# Single changes to a minibinder against an AraC effector-binding domain

The surface this binder covers on its target, an AraC effector-binding domain-containing protein, is built mostly from helices and loops and mixes nonpolar, polar and acidic side chains. The binder is a helical miniprotein of 88 residues.

Target sequence: MTFEFDFSEQEAQNIIAIRTRSAAQDLPQVLGKAFGTLLNYINEMGVQATGAPFVGYFNMDMQDLDIEVGFPVAEPLAEKGEIKPGTIPAGKQLSCLYKGPYSQIEPAYNAIMDYAAANNYAWTGACYEFYLNDPADTPESELLTKIVMLIK

Starting binder: GPMTEREILAEFAKEALEILEEYAKLAKENNLDEAYKRFVKVSIESAKELIEKLESESGPVSNVDKIRFLGLVVKVYMIQDVFEKKMQ

Folding the sequences together gives this model.
């Protein structure tokens, strides 16, 4: 299986997001609540996301994950409770665009990790997953998931 | 005594599998489209493969397998969310 990798400098990306802690097994409830809260906020403010919803992961402690659930936006938005404006920081990124069923995404992670090692890219420990189209209305062979590793 | 991380993830992957199997049954009972049924079916297969790997290996769980586990949990969320929207 062959994957396309992109290593580049990226500008900071404005986001509106909820940063929270979760055990991995609680993620279905936590993600559901977070995305629901964010979508209500976006509708309430009359703004539009400028890109795909994402989940950021900032550690690998499955019993205490540090996550960020959010949407890209054009400009900083006002905070409201747990919803905060923020950024995906400017800097080096290694990304892989996976096309296919989300159930088969694991080889893409193997490939991006192997590629980073082969090129001596130092991972910061931060990884994002962007869901570029909706599984509810997209054939699974056409699903697009972007994996982004932040590089030192 | 306390469970290892490997044992904890295996147990939660089995719980995810049970949820996915429930949604496969609900999808049939509610005549959901073939794309949804396929997503659930392939997710079930992915969960079974991860459980087998976690139970057949020893020592610390690799970062790749932790990512696979996170992916499985996200699949459960997506399957539940899409089901609720289709029932509205």
């Amino acid at each position: 299986m062959t994957f396309e990798f992109d290593f580049s400098e990226q500008e900071a990306q404005n986001i509106i997001a909820i940063r929270t802690r979760s055990a991995a097994q609680d993620l279905p409830q936590v993600l559901g609540k977070a995305f629901g809260t964010l979508l209500n906020y976006i509708n309430e403010m009359g703004v539009q996301a400028t890109g795909a919803p994402f989940v950021g992961y900032f550690n690998m402690d499955m019993q205490d994950l540090d996550i960020e659930v959010g949407f890209p936006v054009a400009e900083p938005l006002a905070e409201k409770g747990e919803i905060k404006p923020g950024t995906i920081p400017a800097g080096k990124q290694l990304s892989c665009l996976y096309k296919g069923p989300y159930s088969q995404i694991e080889p893409a992670y193997n490939a991006i990790m192997d590629y980073a090692a082969a090129n001596n890219y130092a991972w910061t420990g931060a990884c994002y997953e962007f869901y570029l189209n909706d599984p509810a209305d997209t054939p699974e062979s056409e699903l697009l998931t972007k994996i982004v590793m932040l590089i030192k | 005594g306390p469970m290892t991380e490997r044992e904890i993830l295996a147990e939660f992957a089995k719980e995810a599998l049970e949820i996915l199997e429930e949604y496969a049954k609900l999808a049939k009972e509610n005549n959901l489209d073939e794309a949804y049924k396929r997503f659930v079916k392939v997710s079930i297969e992915s969960a079974k493969e991860l459980i087998e790997k976690l139970e057949s290996e020893s020592g610390p769980v690799s970062n790749v397998d932790k990512i696979r586990f996170l992916g499985l949990v996200v699949k459960v969320y997506m399957i539940q969310d899409v089901f609720e929207k289709k029932m509205q």

All structures here are computed, and every binding outcome is inferred from them, not measured. Each candidate is ranked against the parent, meaning the best design so far.

1. Suppose Y77L is introduced into helix 3 of the starting binder, whose placement on the target is too uncertain to assign contacts. What happens to binding? Prediction: It probably weakens. The candidate's placement is also uncertain, so contacts cannot explain the cost of losing the ring.

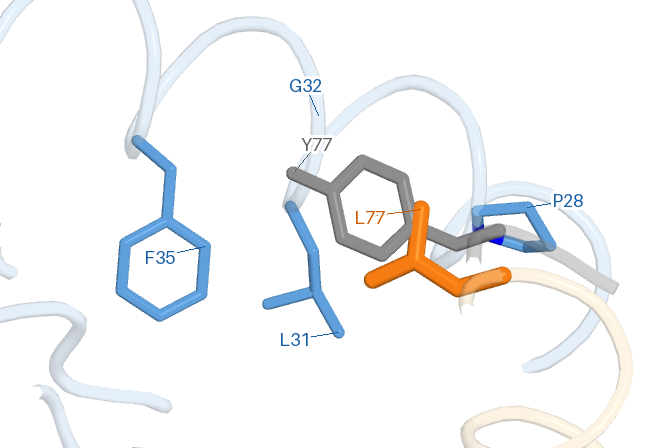
Y77L beside target Pro28, Leu31, Gly32 and Phe35, with the old side chain gray, the new one orange and target residues blue. Dashes in these pictures mark polar contacts in a single prediction; only those that persist from model to model count as bonds in the text.

2. Is the Y77A candidate, which cuts the same tyrosine back to a methyl group, a stronger or weaker binder than the parent? Prediction: Weaker, again without a reliable placement. Both replacements are smaller and nonaromatic, suggesting that size or the ring matters.

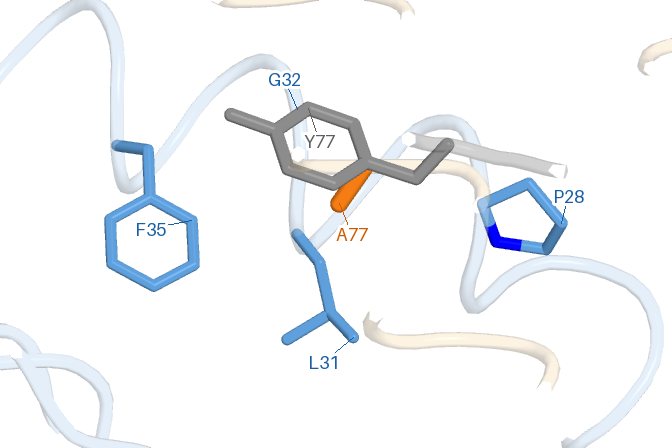
Y77A with target Pro28, Leu31, Gly32 and Phe35.

3. Does V82D, which puts an acid in place of a helix 3 valine with unknown contacts, damage binding? Prediction: It does; binding suffers. Removing water from around a charge can be costly, but no trustworthy structure confirms that explanation.

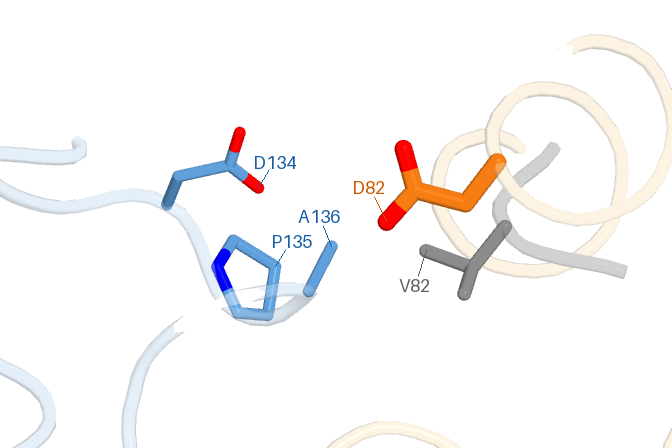
V82D near target Asp134, Pro135 and Ala136.

4. Binder Leu70, also in helix 3, has no assignable partners. Could L70F weaken the interaction? Prediction: Yes, it likely does. A rigid ring may fit less easily than leucine, though the complex remains unsettled.

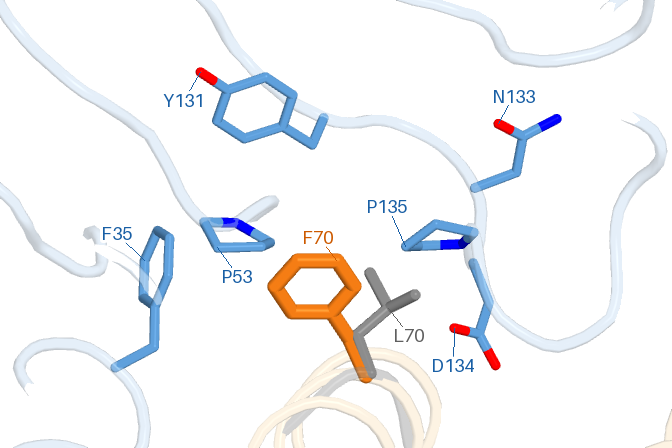
L70F, with the parent laid onto the candidate's pose, near target Phe35, Tyr131 and Pro135.

5. Might L9S, replacing a helix 1 leucine whose contacts are likewise unknown, make this a weaker binder? Prediction: Yes, a weaker binder. Serine gives up nonpolar surface, but without a dependable pose it is unclear whether the fold or the interface pays.

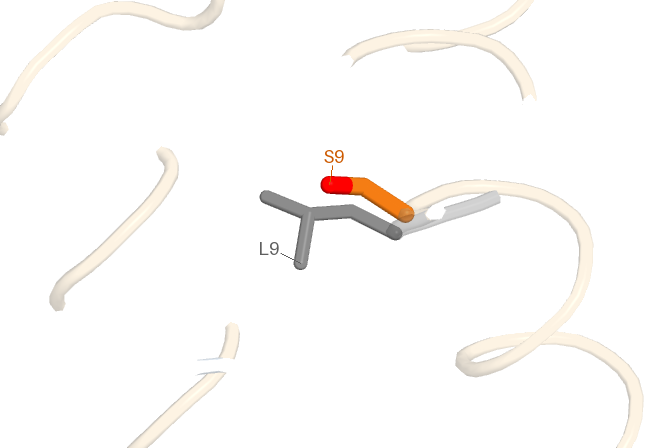
L9S, with the parent laid onto the candidate's pose and no target residue near enough to draw.

6. Suppose L70P replaces the helix 3 leucine, still without defined contacts. How does binding respond? Prediction: It probably weakens, and the starting design remains the parent. No clear placement emerges. Proline lacks the backbone NH that a helix uses for hydrogen bonding, so distortion is plausible.

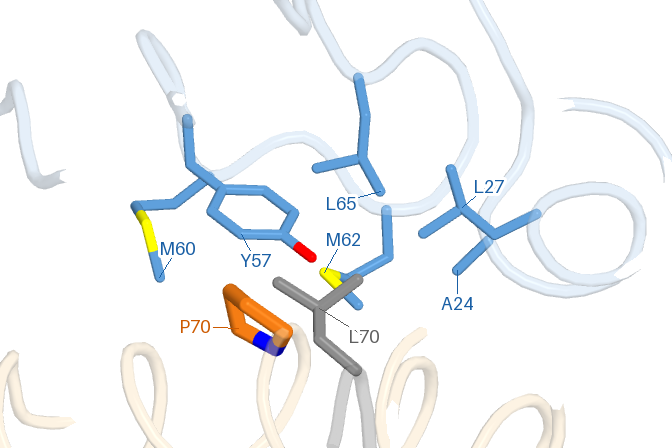
L70P among target Leu27, Tyr57, Met60 and Met62.

7. Binder Phe12 sits in helix 1, with no established partners. Is the F12W candidate stronger or weaker than the parent? Prediction: Much stronger, and it becomes the parent. The binder now has a well-defined placement, with Trp12 against target Ala23, Gln25, Met62 and Gln63 and hydrogen-bonded to Gln25. Tryptophan offers a broader ring and an NH donor, which together probably anchor helix 1.

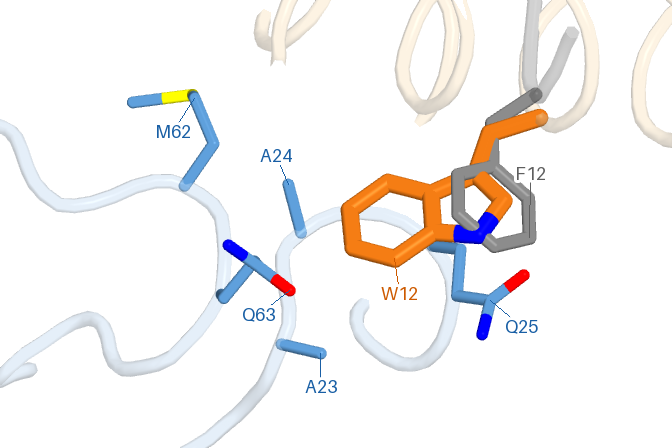
F12W with target Ala23, Gln25, Met62 and Gln63.

8. Binder Val73, in helix 3, rests against target Ala24, Leu27 and Pro28. Does V73I damage binding? Prediction: It does, so valine stays. Isoleucine keeps Leu27 and Pro28 but loses Ala24, suggesting that its extra carbon upsets a close fit.

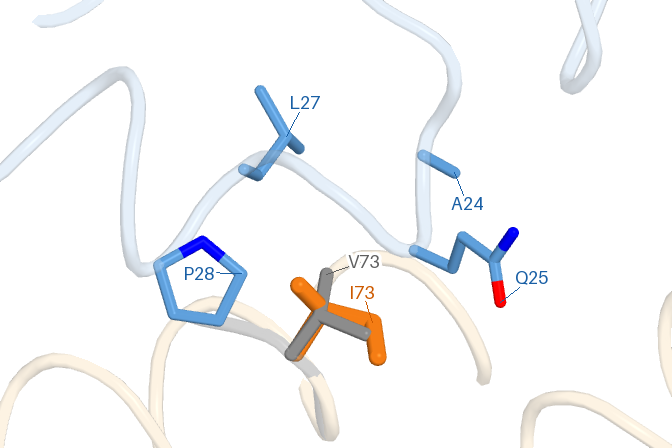
V73I beside target Ala24, Leu27 and Pro28.

9. Binder Gly71, in helix 3, only grazes target Tyr102. Could G71W weaken the interaction? Prediction: Yes, severely, and the change is dropped. The binder no longer docks convincingly. Glycine probably lets the helix approach the target closely, leaving no room for tryptophan.

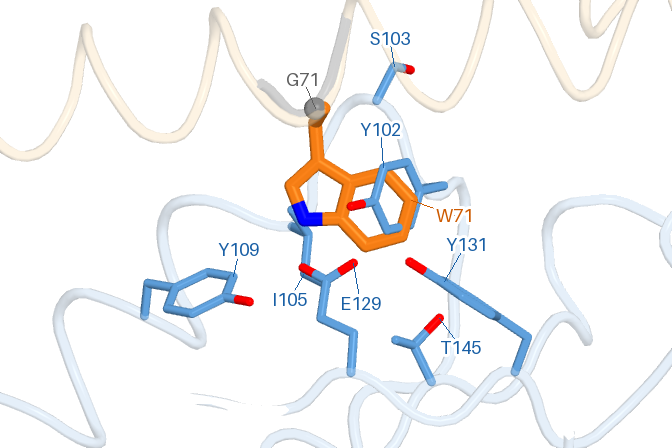
G71W laid onto the parent's pose, near target Tyr102, Ser103, Ile105 and Tyr109.

10. Binder Val64, early in helix 3, makes only marginal contact with target Asn110. Might V64S make this a weaker binder? Prediction: Far stronger, in fact, and the change is carried forward. Ser64 hydrogen-bonds to target Glu106 and Asn110, and binder Ile67 now also meets Glu106. A hydroxyl appears to suit this polar patch well enough to outweigh binder Asp65 coming near the like-charged Glu106.

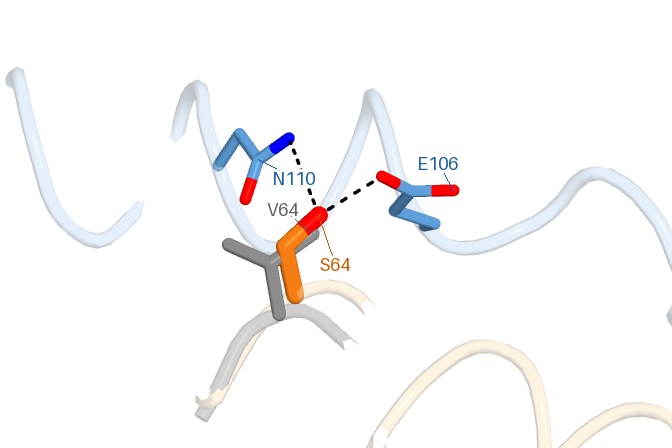
V64S with target Glu106 and Asn110.

11. Binder Glu5, in helix 1, just brushes target Met62. Suppose E5R reverses its charge: what happens to binding? Prediction: It probably weakens sharply, so glutamate stays. The placement becomes unreliable. So slight a contact does not explain the loss, though altered electrostatics might.

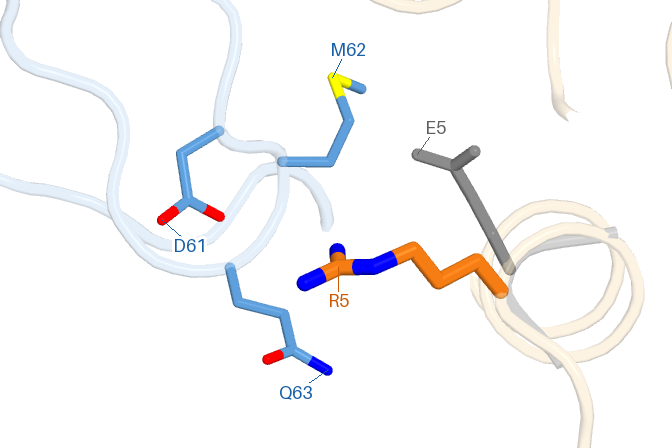
E5R near target Asp61, Met62 and Gln63.

12. Binder Trp12 hydrogen-bonds to target Gln25 and lies against Gln25, Met62 and Gln63. Is the W12Y candidate stronger or weaker than the parent? Prediction: Much weaker, and it is set aside. Tyrosine retains only the packing with Gln25. Binder Val73 gains target Ala24, but binder Ile67 and Leu70 lose target Glu106 and Met62, respectively. The single ring apparently cannot span the patch, and helix 3 may shift in response.

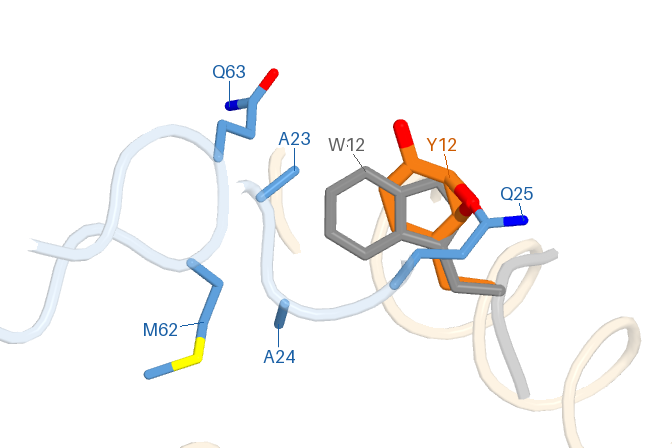
W12Y with target Gln25, Met62 and Gln63.

13. Binder Phe69, in helix 3, leans on target Ala24. Does F69L damage binding? Prediction: It doesn't; binding is about level, and the parent is retained. Leucine scarcely reaches Ala24, but binder Trp12 and Val73 pick up that contact, perhaps compensating. Target Glu106 loses both a salt bridge to binder Arg68 and an unfavorable neighbor in binder Asp65, effects that may cancel.

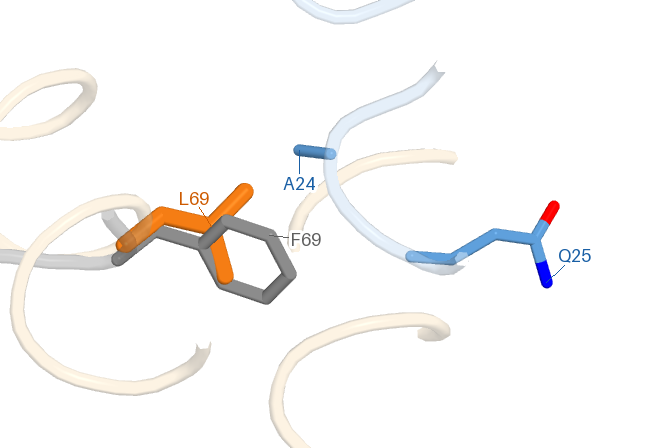
F69L beside target Ala24 and Gln25.

14. In the present parent, binder Tyr77 covers target Pro28, Leu31, Gly32 and Phe35. Could Y77V weaken the interaction? Prediction: Yes, greatly, so tyrosine stays. No credible pose remains. Target Gly32 presumably leaves a shallow hollow that a flat ring fills better than valine, or the earlier leucine and alanine.

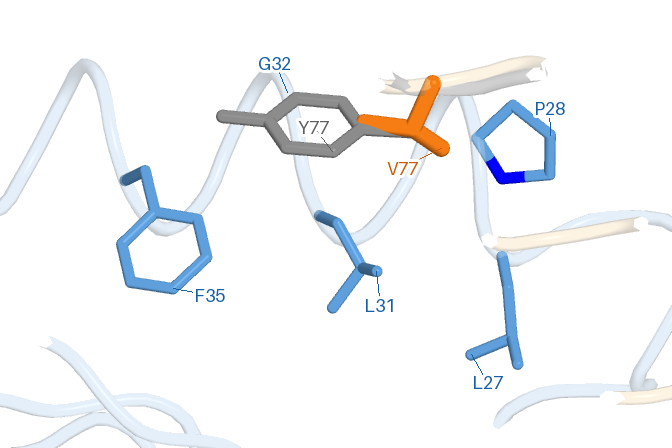
Y77V laid onto the parent's pose, with target Pro28, Leu31, Gly32 and Phe35.

15. Might W12H, replacing the ring that spans target Gln25, Met62 and Gln63, make this a weaker binder? Prediction: Yes, weaker, so tryptophan stays. Histidine keeps the packing and hydrogen bond with Gln25 but misses the other two residues, while binder Val73 trades target Pro28 for Ala24. That hydrogen bond may be why histidine costs less than tyrosine, with tryptophan's breadth supplying the remaining advantage.

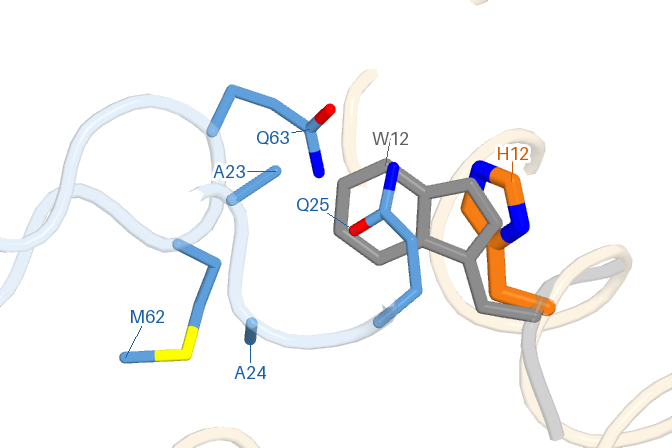
W12H with target Gln25, Met62 and Gln63.

16. Binder Phe39, in helix 2, contacts target Pro135 and Glu140. Suppose F39P is introduced: what happens to binding? Prediction: Probably little change, and the parent stands. Proline keeps only Glu140. Binder Val74 gains target Leu31, while binder Lys85 loses its salt bridge to target Asp134. These contacts do not clearly explain why a helix tolerates proline here.

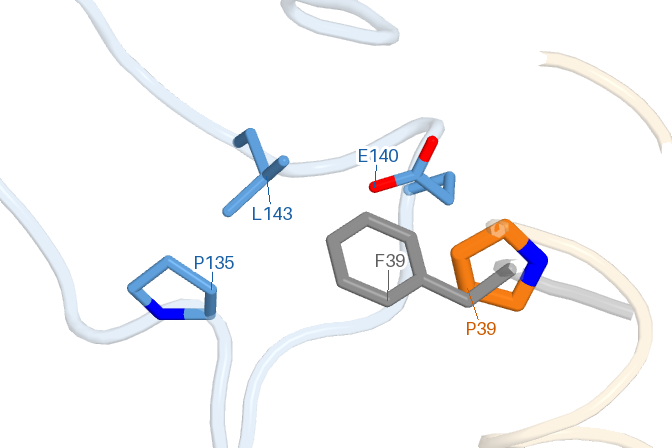
F39P near target Pro135, Glu140 and Leu143.

17. Binder Lys75, in helix 3, lies along target Tyr102 and Ser103 and forms a salt bridge with target Glu140. Is the K75D candidate stronger or weaker than the parent? Prediction: Much stronger, and it becomes the parent. Asp75 gives up the bridge but keeps the packing, adding hydrogen bonds to the backbone of both residues and to the Ser103 side chain. A short carboxylate probably suits this loop's donors. Binder Ala35, Arg38 and Phe39 gain contacts with target Pro139, Glu140 and Tyr102, respectively, suggesting that helix 2 settles closer. Target Glu106 loses its salt bridge to binder Arg68, but also its proximity to binder Asp65.

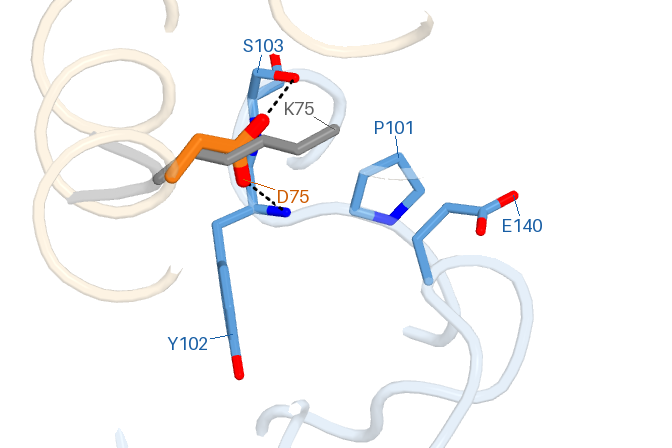
K75D with target Pro101, Tyr102, Ser103 and Glu140.

18. Binder Asn63, at the start of helix 3, hardly reaches target Met60. Does N63D damage binding? Prediction: It doesn't; binding is stable, and the parent is kept. Aspartate makes the same glancing contact, so the added charge probably lies too far toward the rim to matter.

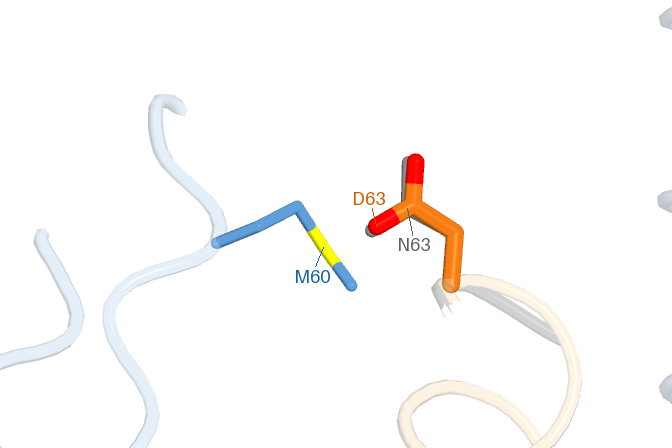
N63D beside target Met60.

The best design overall is F12W/V64S/K75D, which has a confidently modelled interface and is predicted to bind far better than the start.

Final binder: GPMTEREILAEWAKEALEILEEYAKLAKENNLDEAYKRFVKVSIESAKELIEKLESESGPVSNSDKIRFLGLVVDVYMIQDVFEKKMQ

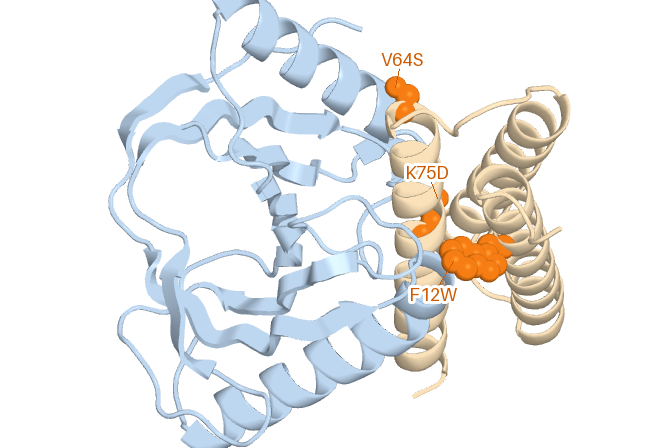
The final complex, with the target pale blue, the binder pale orange and side chains that differ from the start as orange spheres.

The predictions favor a largely nonpolar helix 3 as the center of the interface. Binder Leu70 meets target Tyr57, Met60 and Met62, binder Val73 fits against target Leu27 and Pro28, and the ring of binder Tyr77 lies over target Gly32 and its neighbors. Binder Gly71 comes close enough for a backbone hydrogen bond with target Ser103. Around this center, the favored binder side chains are a broad aromatic donor at position 12 for target Gln25 and Met62, a small hydroxyl at 64 for target Glu106 and Asn110, and a short acid at 75 for the target loop at Tyr102 and Ser103.

In the binder, the predictions argue against extra bulk at 71 or 73, smaller side chains at 12 or 77, and arginine at 5. On less certain structural grounds, they also disfavor phenylalanine or proline at 70, serine at 9 and aspartate at 82. In the final model, binder Leu9 contacts target Met62 and binder Val82 contacts target Pro135 and Ala136, which supports keeping both nonpolar. Binder positions 39, 63 and 69 appear more forgiving, although each is judged on a single replacement.